Biochemist: What surface does the binder cover on our target, an SH3 domain-containing protein from Xanthomonadales?

The target sequence is: MKRAVVIAPHRAPDRPPVRVEPGDSVTLGERDSEWPQFVWTSLATGLGGWMPSVLFDREEGEATATQPCDTRELDADEGDTLLLHHELAGWWWAENMQGTSGWIPTRVLRILEDSQSEET

The starting 85-residue minibinder is: NKPYTLEDGRKAKEWLNEKYEEGMELFYKLIEEGKSPEEIRRIMIELVAKYEREYRKKFPGKSLAEMFRLERILRDMEKILKELQ

Folding the sequences together gives this model.
């Protein structure tokens, strides 16, 4: 839909992403007091993290994921063209020309829109 | 993979909140020094990138909230810069 040109390099961290797929069982704990859209989520693997509460069929306790979530980040070099799918909290879930998707921060992008006279 | 516990998540959140305060403090100092909005944006973007690299070295886990929290510095900076224009 939207397209962007990368204006500074981005590198994913050298560690595995946290992934949740629909149907996965999780344990939900406390909410982030400063960002209550997020809840502490514990996976069966022992991994955990603050994840969006809307991913799950309950607000606390034992829950099942109803939507996918992946913290994978997208490697990109200056000059790359990306397709932007959706934005959350200053990051885009984007896709490169090789078909690989991942999160990339808006600060390394110049977004190309139909109405290019409006910039933020 | 090493377990990433709630206590680890709380420590990460506290560290990120400290960086937010430090970042905003620098931002206001740059305004007081009379730097242009363009120069302030460049400096603050570099700072957030630096904080991101430090975060990745210091904490083993990764979550969307932690990943997104540093970008709040830039969001709040932009709001203020636009109000000053």
């Amino acid at each position: 839909m939207k397209r962007a040109v990368v204006i500074a390099p981005h590198r994913a961290p050298d560690r595995p992403p946290v992934r949740v797929e629909p149907g996965d069982s999780v344990t939900l704990g406390e909410r982030d007091s400063e960002w209550p859209q997020f809840v502490w989520t514990s996976l069966a693997t022992g991994l955990g993290g603050w994840m969006p509460s809307v991913l799950f069929d309950r607000e606390e306790g034992e829950a099942t994921a109803t939507q996918p979530c992946d913290t994978r980040e997208l490697d990109a070099d200056e000059g790359d063209t990306l397709l932007l799918h959706h934005e959350l909290a200053g990051w885009w879930w984007a896709e490169n020309m090789q078909g690989t998707s991942g999160w990339i921060p808006t600060r390394v992008l110049r977004i190309l829109e139909d109405s290019q006279s409006e910039e933020t | 993979n090493k377990p990433y516990t709630l206590e680890d998540g709380r420590k990460a959140k506290e560290w990120l909140n400290e960086k937010y305060e430090e970042g905003m403090e620098l931002f206001y100092k740059l305004i007081e020094e009379g730097k242009s909005p363009e120069e302030i944006r460049r400096i603050m973007i570099e700072l957030v990138a630096k904080y991101e690299r430090e975060y990745r070295k210091k904490f083993p886990g990764k979550s969307l909230a932690e990943m997104f929290r540093l970008e709040r510095i830039l969001r709040d900076m932009e709001k203020i810069l636009k109000e000053l224009q």

Structural biologist: It covers strands and loops rich in aromatics, including target W35, F38, W40, W50, W91 and W103, with charged residues alongside. The binder's third helix lies across this patch, helped by the other two helices and nearby loops. Every structure and binding effect here is computed, not measured.

Biochemist: The starting binder is our working design. Suppose I claim that L64Y with E71D improves it. Do you agree?

Structural biologist: I disagree; predicted binding is worse. In helix 3, binder L64 nestles against target P52, C69, T71 and W103, while binder E71 forms a salt bridge with target R107. The variant cannot be placed reliably. Tyrosine may be too bulky or aspartate too short, but this step cannot separate them.

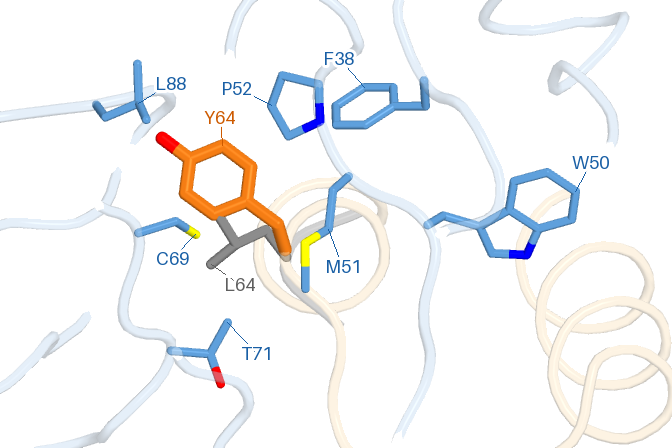
L64Y near target P52, C69 and T71, with the old side chain gray, the new one orange and target residues blue. Only one of the repeated predictions is pictured each time, with dashes for its possible hydrogen bonds; the text follows the consensus of the predictions, so the two can differ.

Biochemist: Does the K82R variant lose affinity?

Structural biologist: No, predicted affinity is preserved. Neither lysine nor arginine keeps a steady target contact from this spot late in helix 3. The working design retains K82.

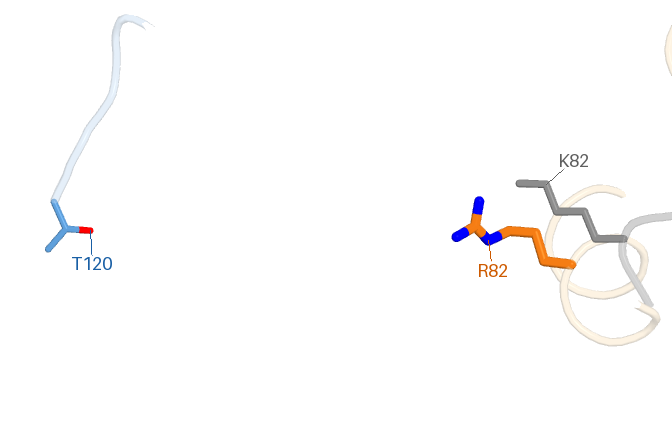
K82R, shown with target T120.

Biochemist: Following L64P, how does the binder compare with the working design?

Structural biologist: It is predicted to bind worse, and its placement is uncertain. Proline lacks leucine's reach and the backbone NH, so it probably fills the hydrophobic site poorly and may distort the start of helix 3.

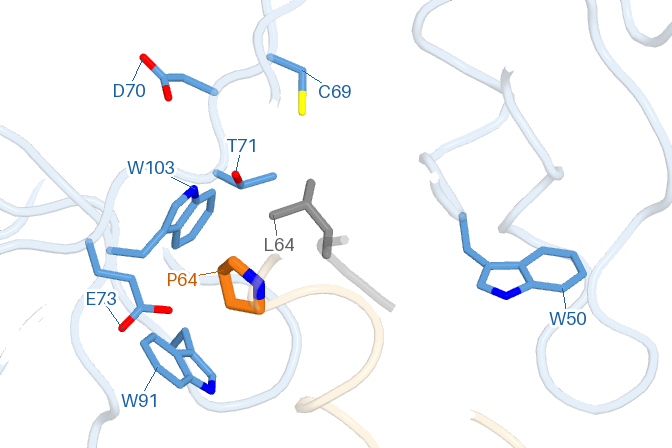
L64P overlaid on the earlier pose, near target C69, T71 and W103.

Biochemist: Tell me if E71L with L74R compromises binding.

Structural biologist: Yes, modelled binding suffers, and no dependable pose emerges. Both original helix 3 residues meet target R107, the glutamate by charge and the leucine by packing. Removing the acid while adding a positive charge could turn attraction into repulsion, though neither mutation is isolated.

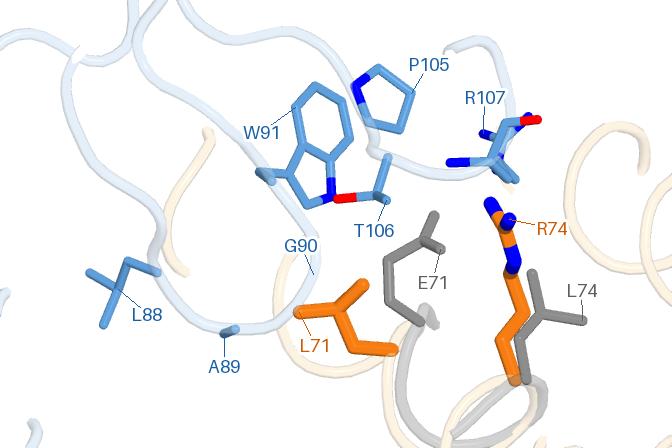
E71L and L74R overlaid on the earlier pose, near target G90, W91 and R107.

Biochemist: My claim is that G9R makes a better binder. Agree or disagree?

Structural biologist: Disagree; it is expected to bind worse. Binder G9, in helix 1, comes close enough for its backbone to hydrogen-bond with target W50. Arginine may obstruct that approach, although the variant's pose is too uncertain to tell.

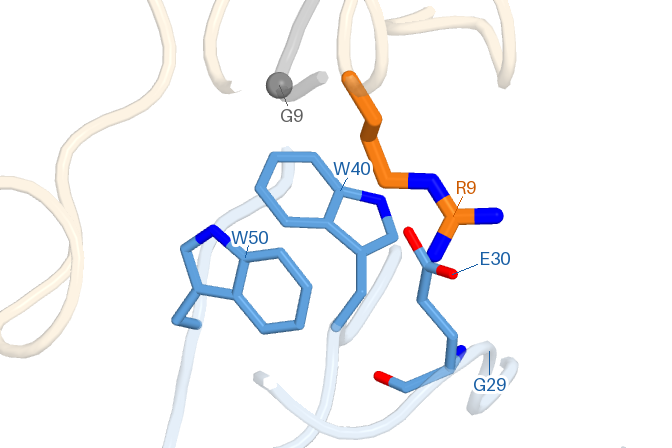
G9R beside target E30, W40 and W50.

Biochemist: Does F68G cost affinity?

Structural biologist: No, computed affinity is about the same. Binder F68, in helix 3, rests against target W35, F38, L88, A89 and W91. Glycine only grazes that patch, and binder G9 also loses its hydrogen bond. The contacts don't explain this tolerance. The working design keeps F68.

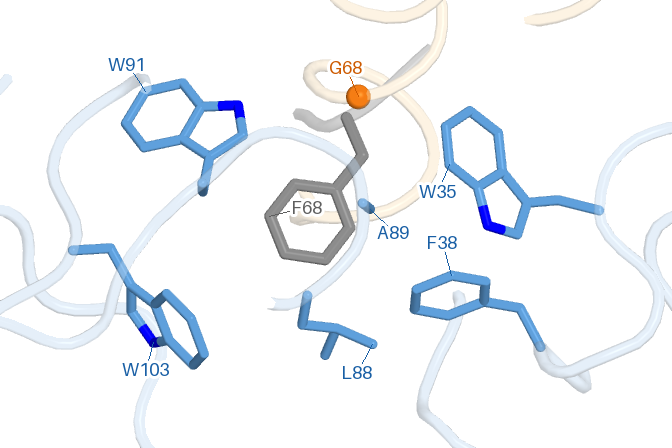
F68G among target W35, F38, L88 and W91.

Biochemist: How does binding compare after R56H?

Structural biologist: It is predicted to be better, so H56 joins the working design. At this helix 2 position, histidine still touches target P13 and hydrogen-bonds to target R15, but gives up arginine's salt bridge with target E73. A compact, mostly neutral residue may sit more comfortably beside the target's positive R15.

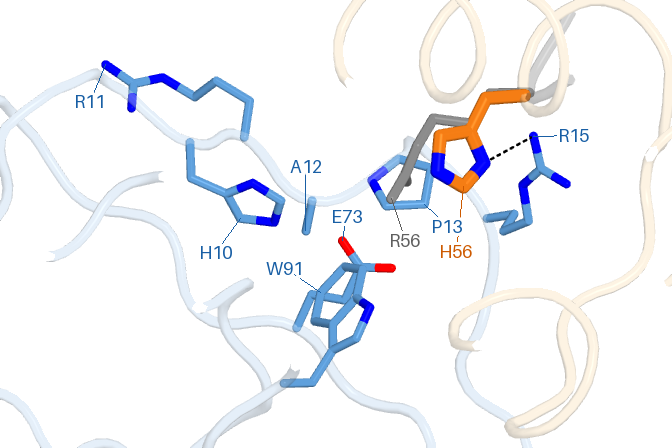
R56H with target P13, R15 and E73.

Biochemist: Tell me whether E52T, F59Y and E71A together compromise binding.

Structural biologist: Yes, predicted binding falls sharply, with no trustworthy pose. Binder E52, in helix 2, and E71 both pair with target R107, while the backbone of binder loop residue F59 bonds to target R15. Losing both acids is a plausible cause, but the mutations' shares are unknown.

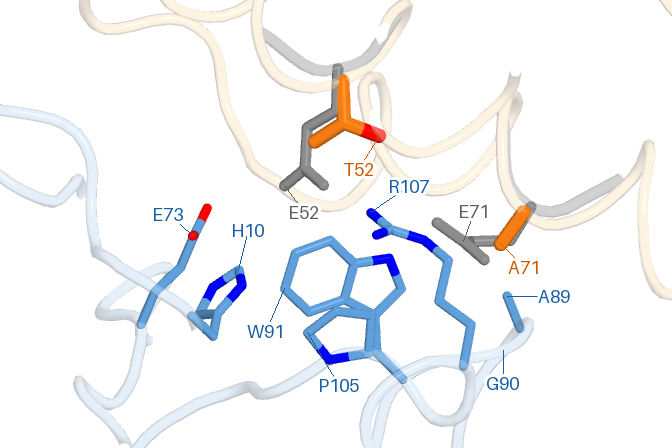
E71A and E52T overlaid on the earlier pose, near target E73, W91 and R107.

Biochemist: Say I claim that E71K beats the working design.

Structural biologist: I disagree; modelled binding is far worse, and the binder has no clear placement. Glutamate lies against target G90 and W91 and attracts target R107, which lysine would probably repel. That fits the setbacks in the other steps that replace binder E71.

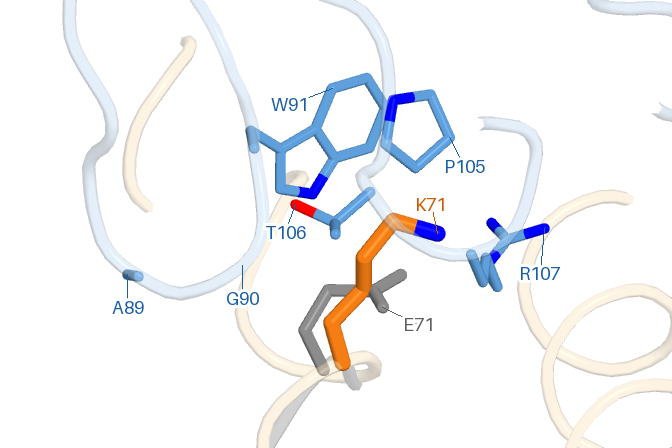
E71K overlaid on the earlier pose, beside target G90, W91 and R107.

Biochemist: Does the I45A variant lose affinity?

Structural biologist: Yes, predicted affinity drops. Binder I45, in helix 2, leans on target R107. Alanine scarcely reaches it, and binder V48 loses its contact there too. That arginine seems to need nonpolar support as well as charge partners.

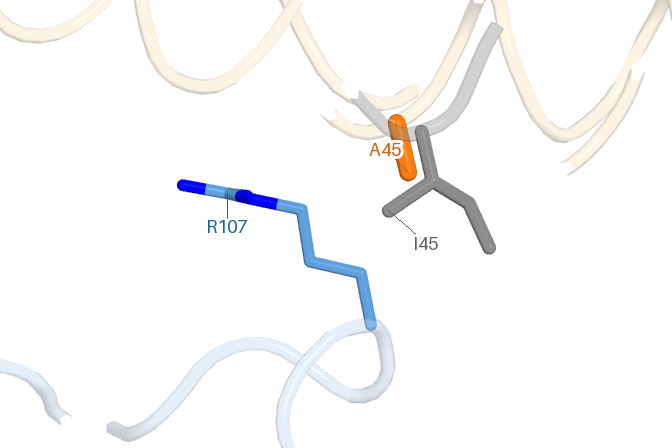
I45A beside target R107.

Biochemist: Following G9I, how does the binder fare?

Structural biologist: It is computed to bind far worse, without a credible pose. Where glycine lets the backbone bond to target W50, a branched side chain probably holds helix 1 away.

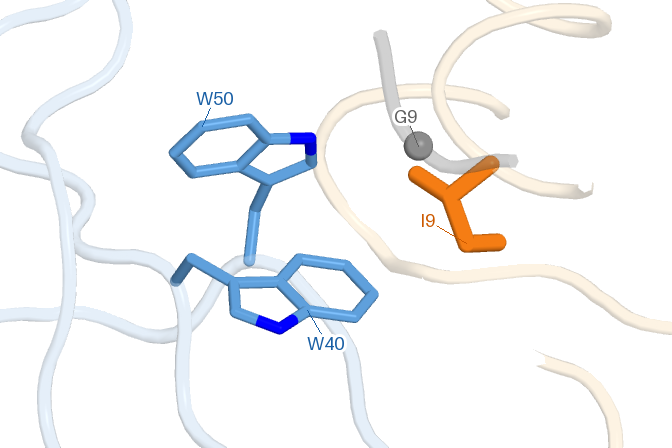
G9I with target W40 and W50.

Biochemist: Tell me if P60Y with E66D compromises binding.

Structural biologist: It doesn't; predicted binding strengthens greatly, and both mutations are carried forward. In the loop before helix 3, binder Y60 keeps proline's backbone hydrogen bond to target R15 and adds packing against target L47. In helix 3, the shorter D66 only brushes target W50, where glutamate makes fuller contact. Binder A65 also gains contact with target W35, and binder E71 adds packing against target R107. The extra packing may help, but neither mutation earns the credit alone.

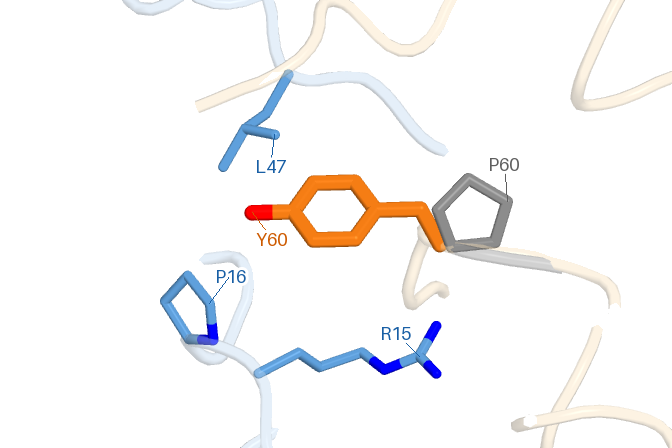
P60Y near target R15, P16 and L47.

Biochemist: R10K makes a better binder: agree or disagree?

Structural biologist: Agree, it is predicted to bind better, and the working design takes K10. Either residue bridges from helix 1 to target E30. Elsewhere, binder S63 trades packing for a hydrogen bond to the backbone of target W50, and binder L64 shifts from target W103 to F38. The local contact doesn't explain the gain, though these rearrangements might.

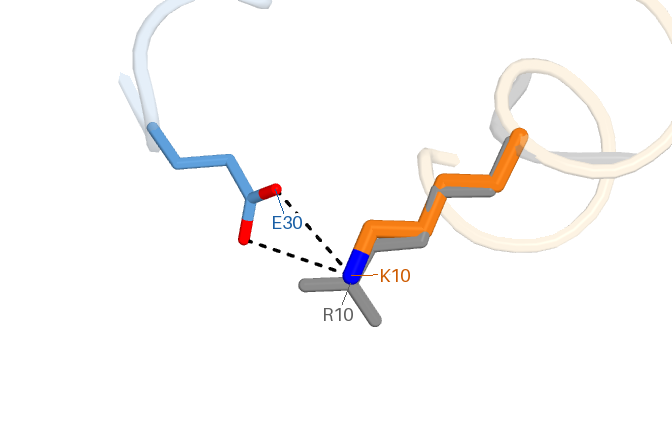
R10K beside target E30.

Biochemist: Is affinity lost with G9M and N17A?

Structural biologist: Yes, the computed loss is large. Methionine presses against target W40 and W50, which glycine now only skims, while alanine removes binder N17's hydrogen bond from helix 1 to target E34. Binder Y4 also loses a backbone bond to target G46. Crowding would fit the other G9 mutations, but N17A may contribute.

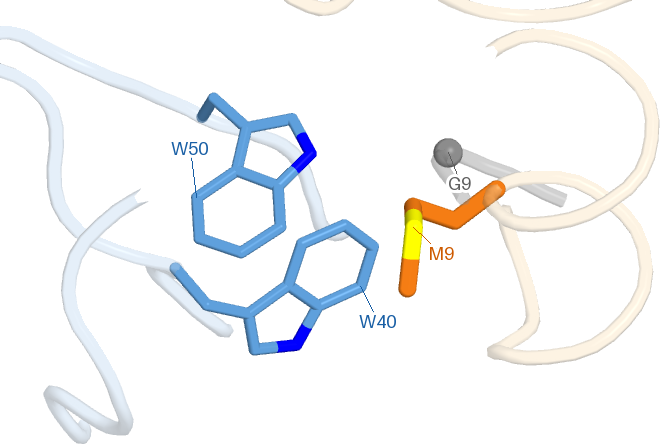
G9M near target W40 and W50.

Biochemist: After P37E, R53K and F68M, how does binding compare?

Structural biologist: It is predicted to be far worse. Binder positions 37 and 53, in helix 2, make no lasting target contact before or after. Methionine at 68 keeps most of phenylalanine's neighbours but loses target W91, and binder S63 loses its bond to target W50. This step alone cannot assign blame.

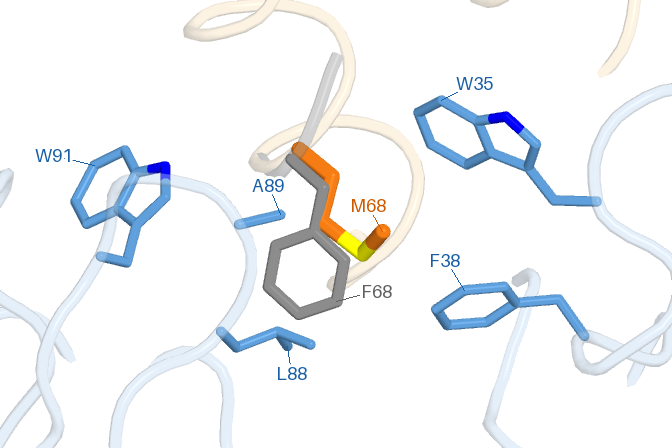
F68M among target W35, F38, L88, A89 and W91.

Biochemist: Tell me if F68M alone compromises binding.

Structural biologist: Yes, modelled binding is far worse, so this mutation suffices for a large loss. Contact with target W91 again disappears. Yet glycine is tolerated here in the starting design, so lost packing is an incomplete explanation.

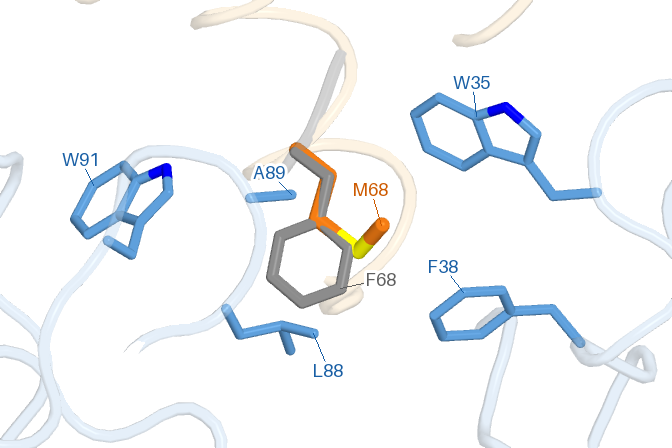
F68M with target W35, F38 and W91.

Biochemist: Suppose I claim that P37E, Y55F and F68M together improve on the working design.

Structural biologist: I agree; predicted binding is better, and all three are kept. Binder positions 37 and 55, in helix 2, have no steady target contact either way. Binder M68 touches target W35, F38 and A89, losing L88 and W91. Meanwhile, binder Y60 gains packing against target R15 and P16, and binder Y4 against target L47. Removing the hydroxyl at 55 might let the binder settle differently around methionine, but Y55F is never tested alone.

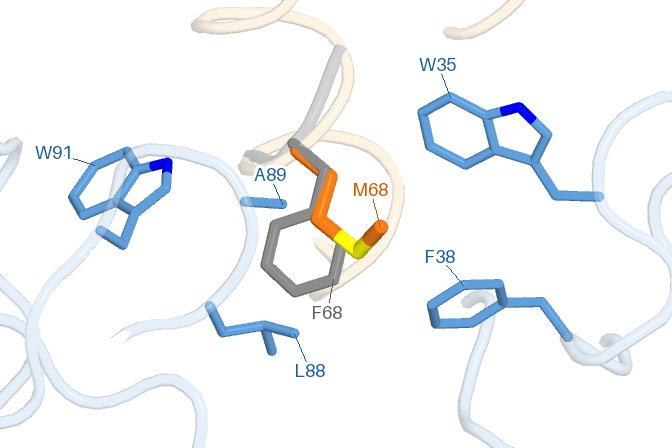
F68M near target W35, F38, A89 and W91.

Biochemist: Which design is best overall?

Structural biologist: That last one, which is predicted to bind far better than the start. It carries R10K, P37E, Y55F, R56H, P60Y, E66D and F68M.

Its sequence is: NKPYTLEDGKKAKEWLNEKYEEGMELFYKLIEEGKSEEEIRRIMIELVAKYEREFHKKFYGKSLADMMRLERILRDMEKILKELQ

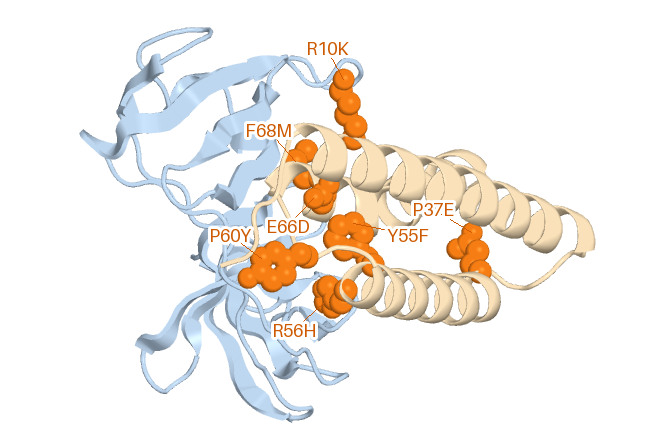
The whole final complex, with the target pale blue, the binder pale orange and side chains that differ from the start as orange spheres.

Biochemist: So what does this target want from a binder?

Structural biologist: The predictions favor a nonpolar helix face, here binder L64, A65 and M67, over the aromatic patch. They favor surrounding target R107 with binder acids E71 and E52 and the hydrophobic I45, V48 and L74. Along the acidic edge, binder K10, K13, N17 and R69 supply positive or polar partners for target E30, D32 and E34. Near target R15, they favor binder H56, along with Y60 when it is paired with D66.

They argue against bulky residues in place of binder G9, proline at 64, trimming I45 and, especially, reversing the charge at 71. Binder position 68 depends on context: methionine is disfavored alone and succeeds only alongside E37 and F55, so the predictions support keeping that set together.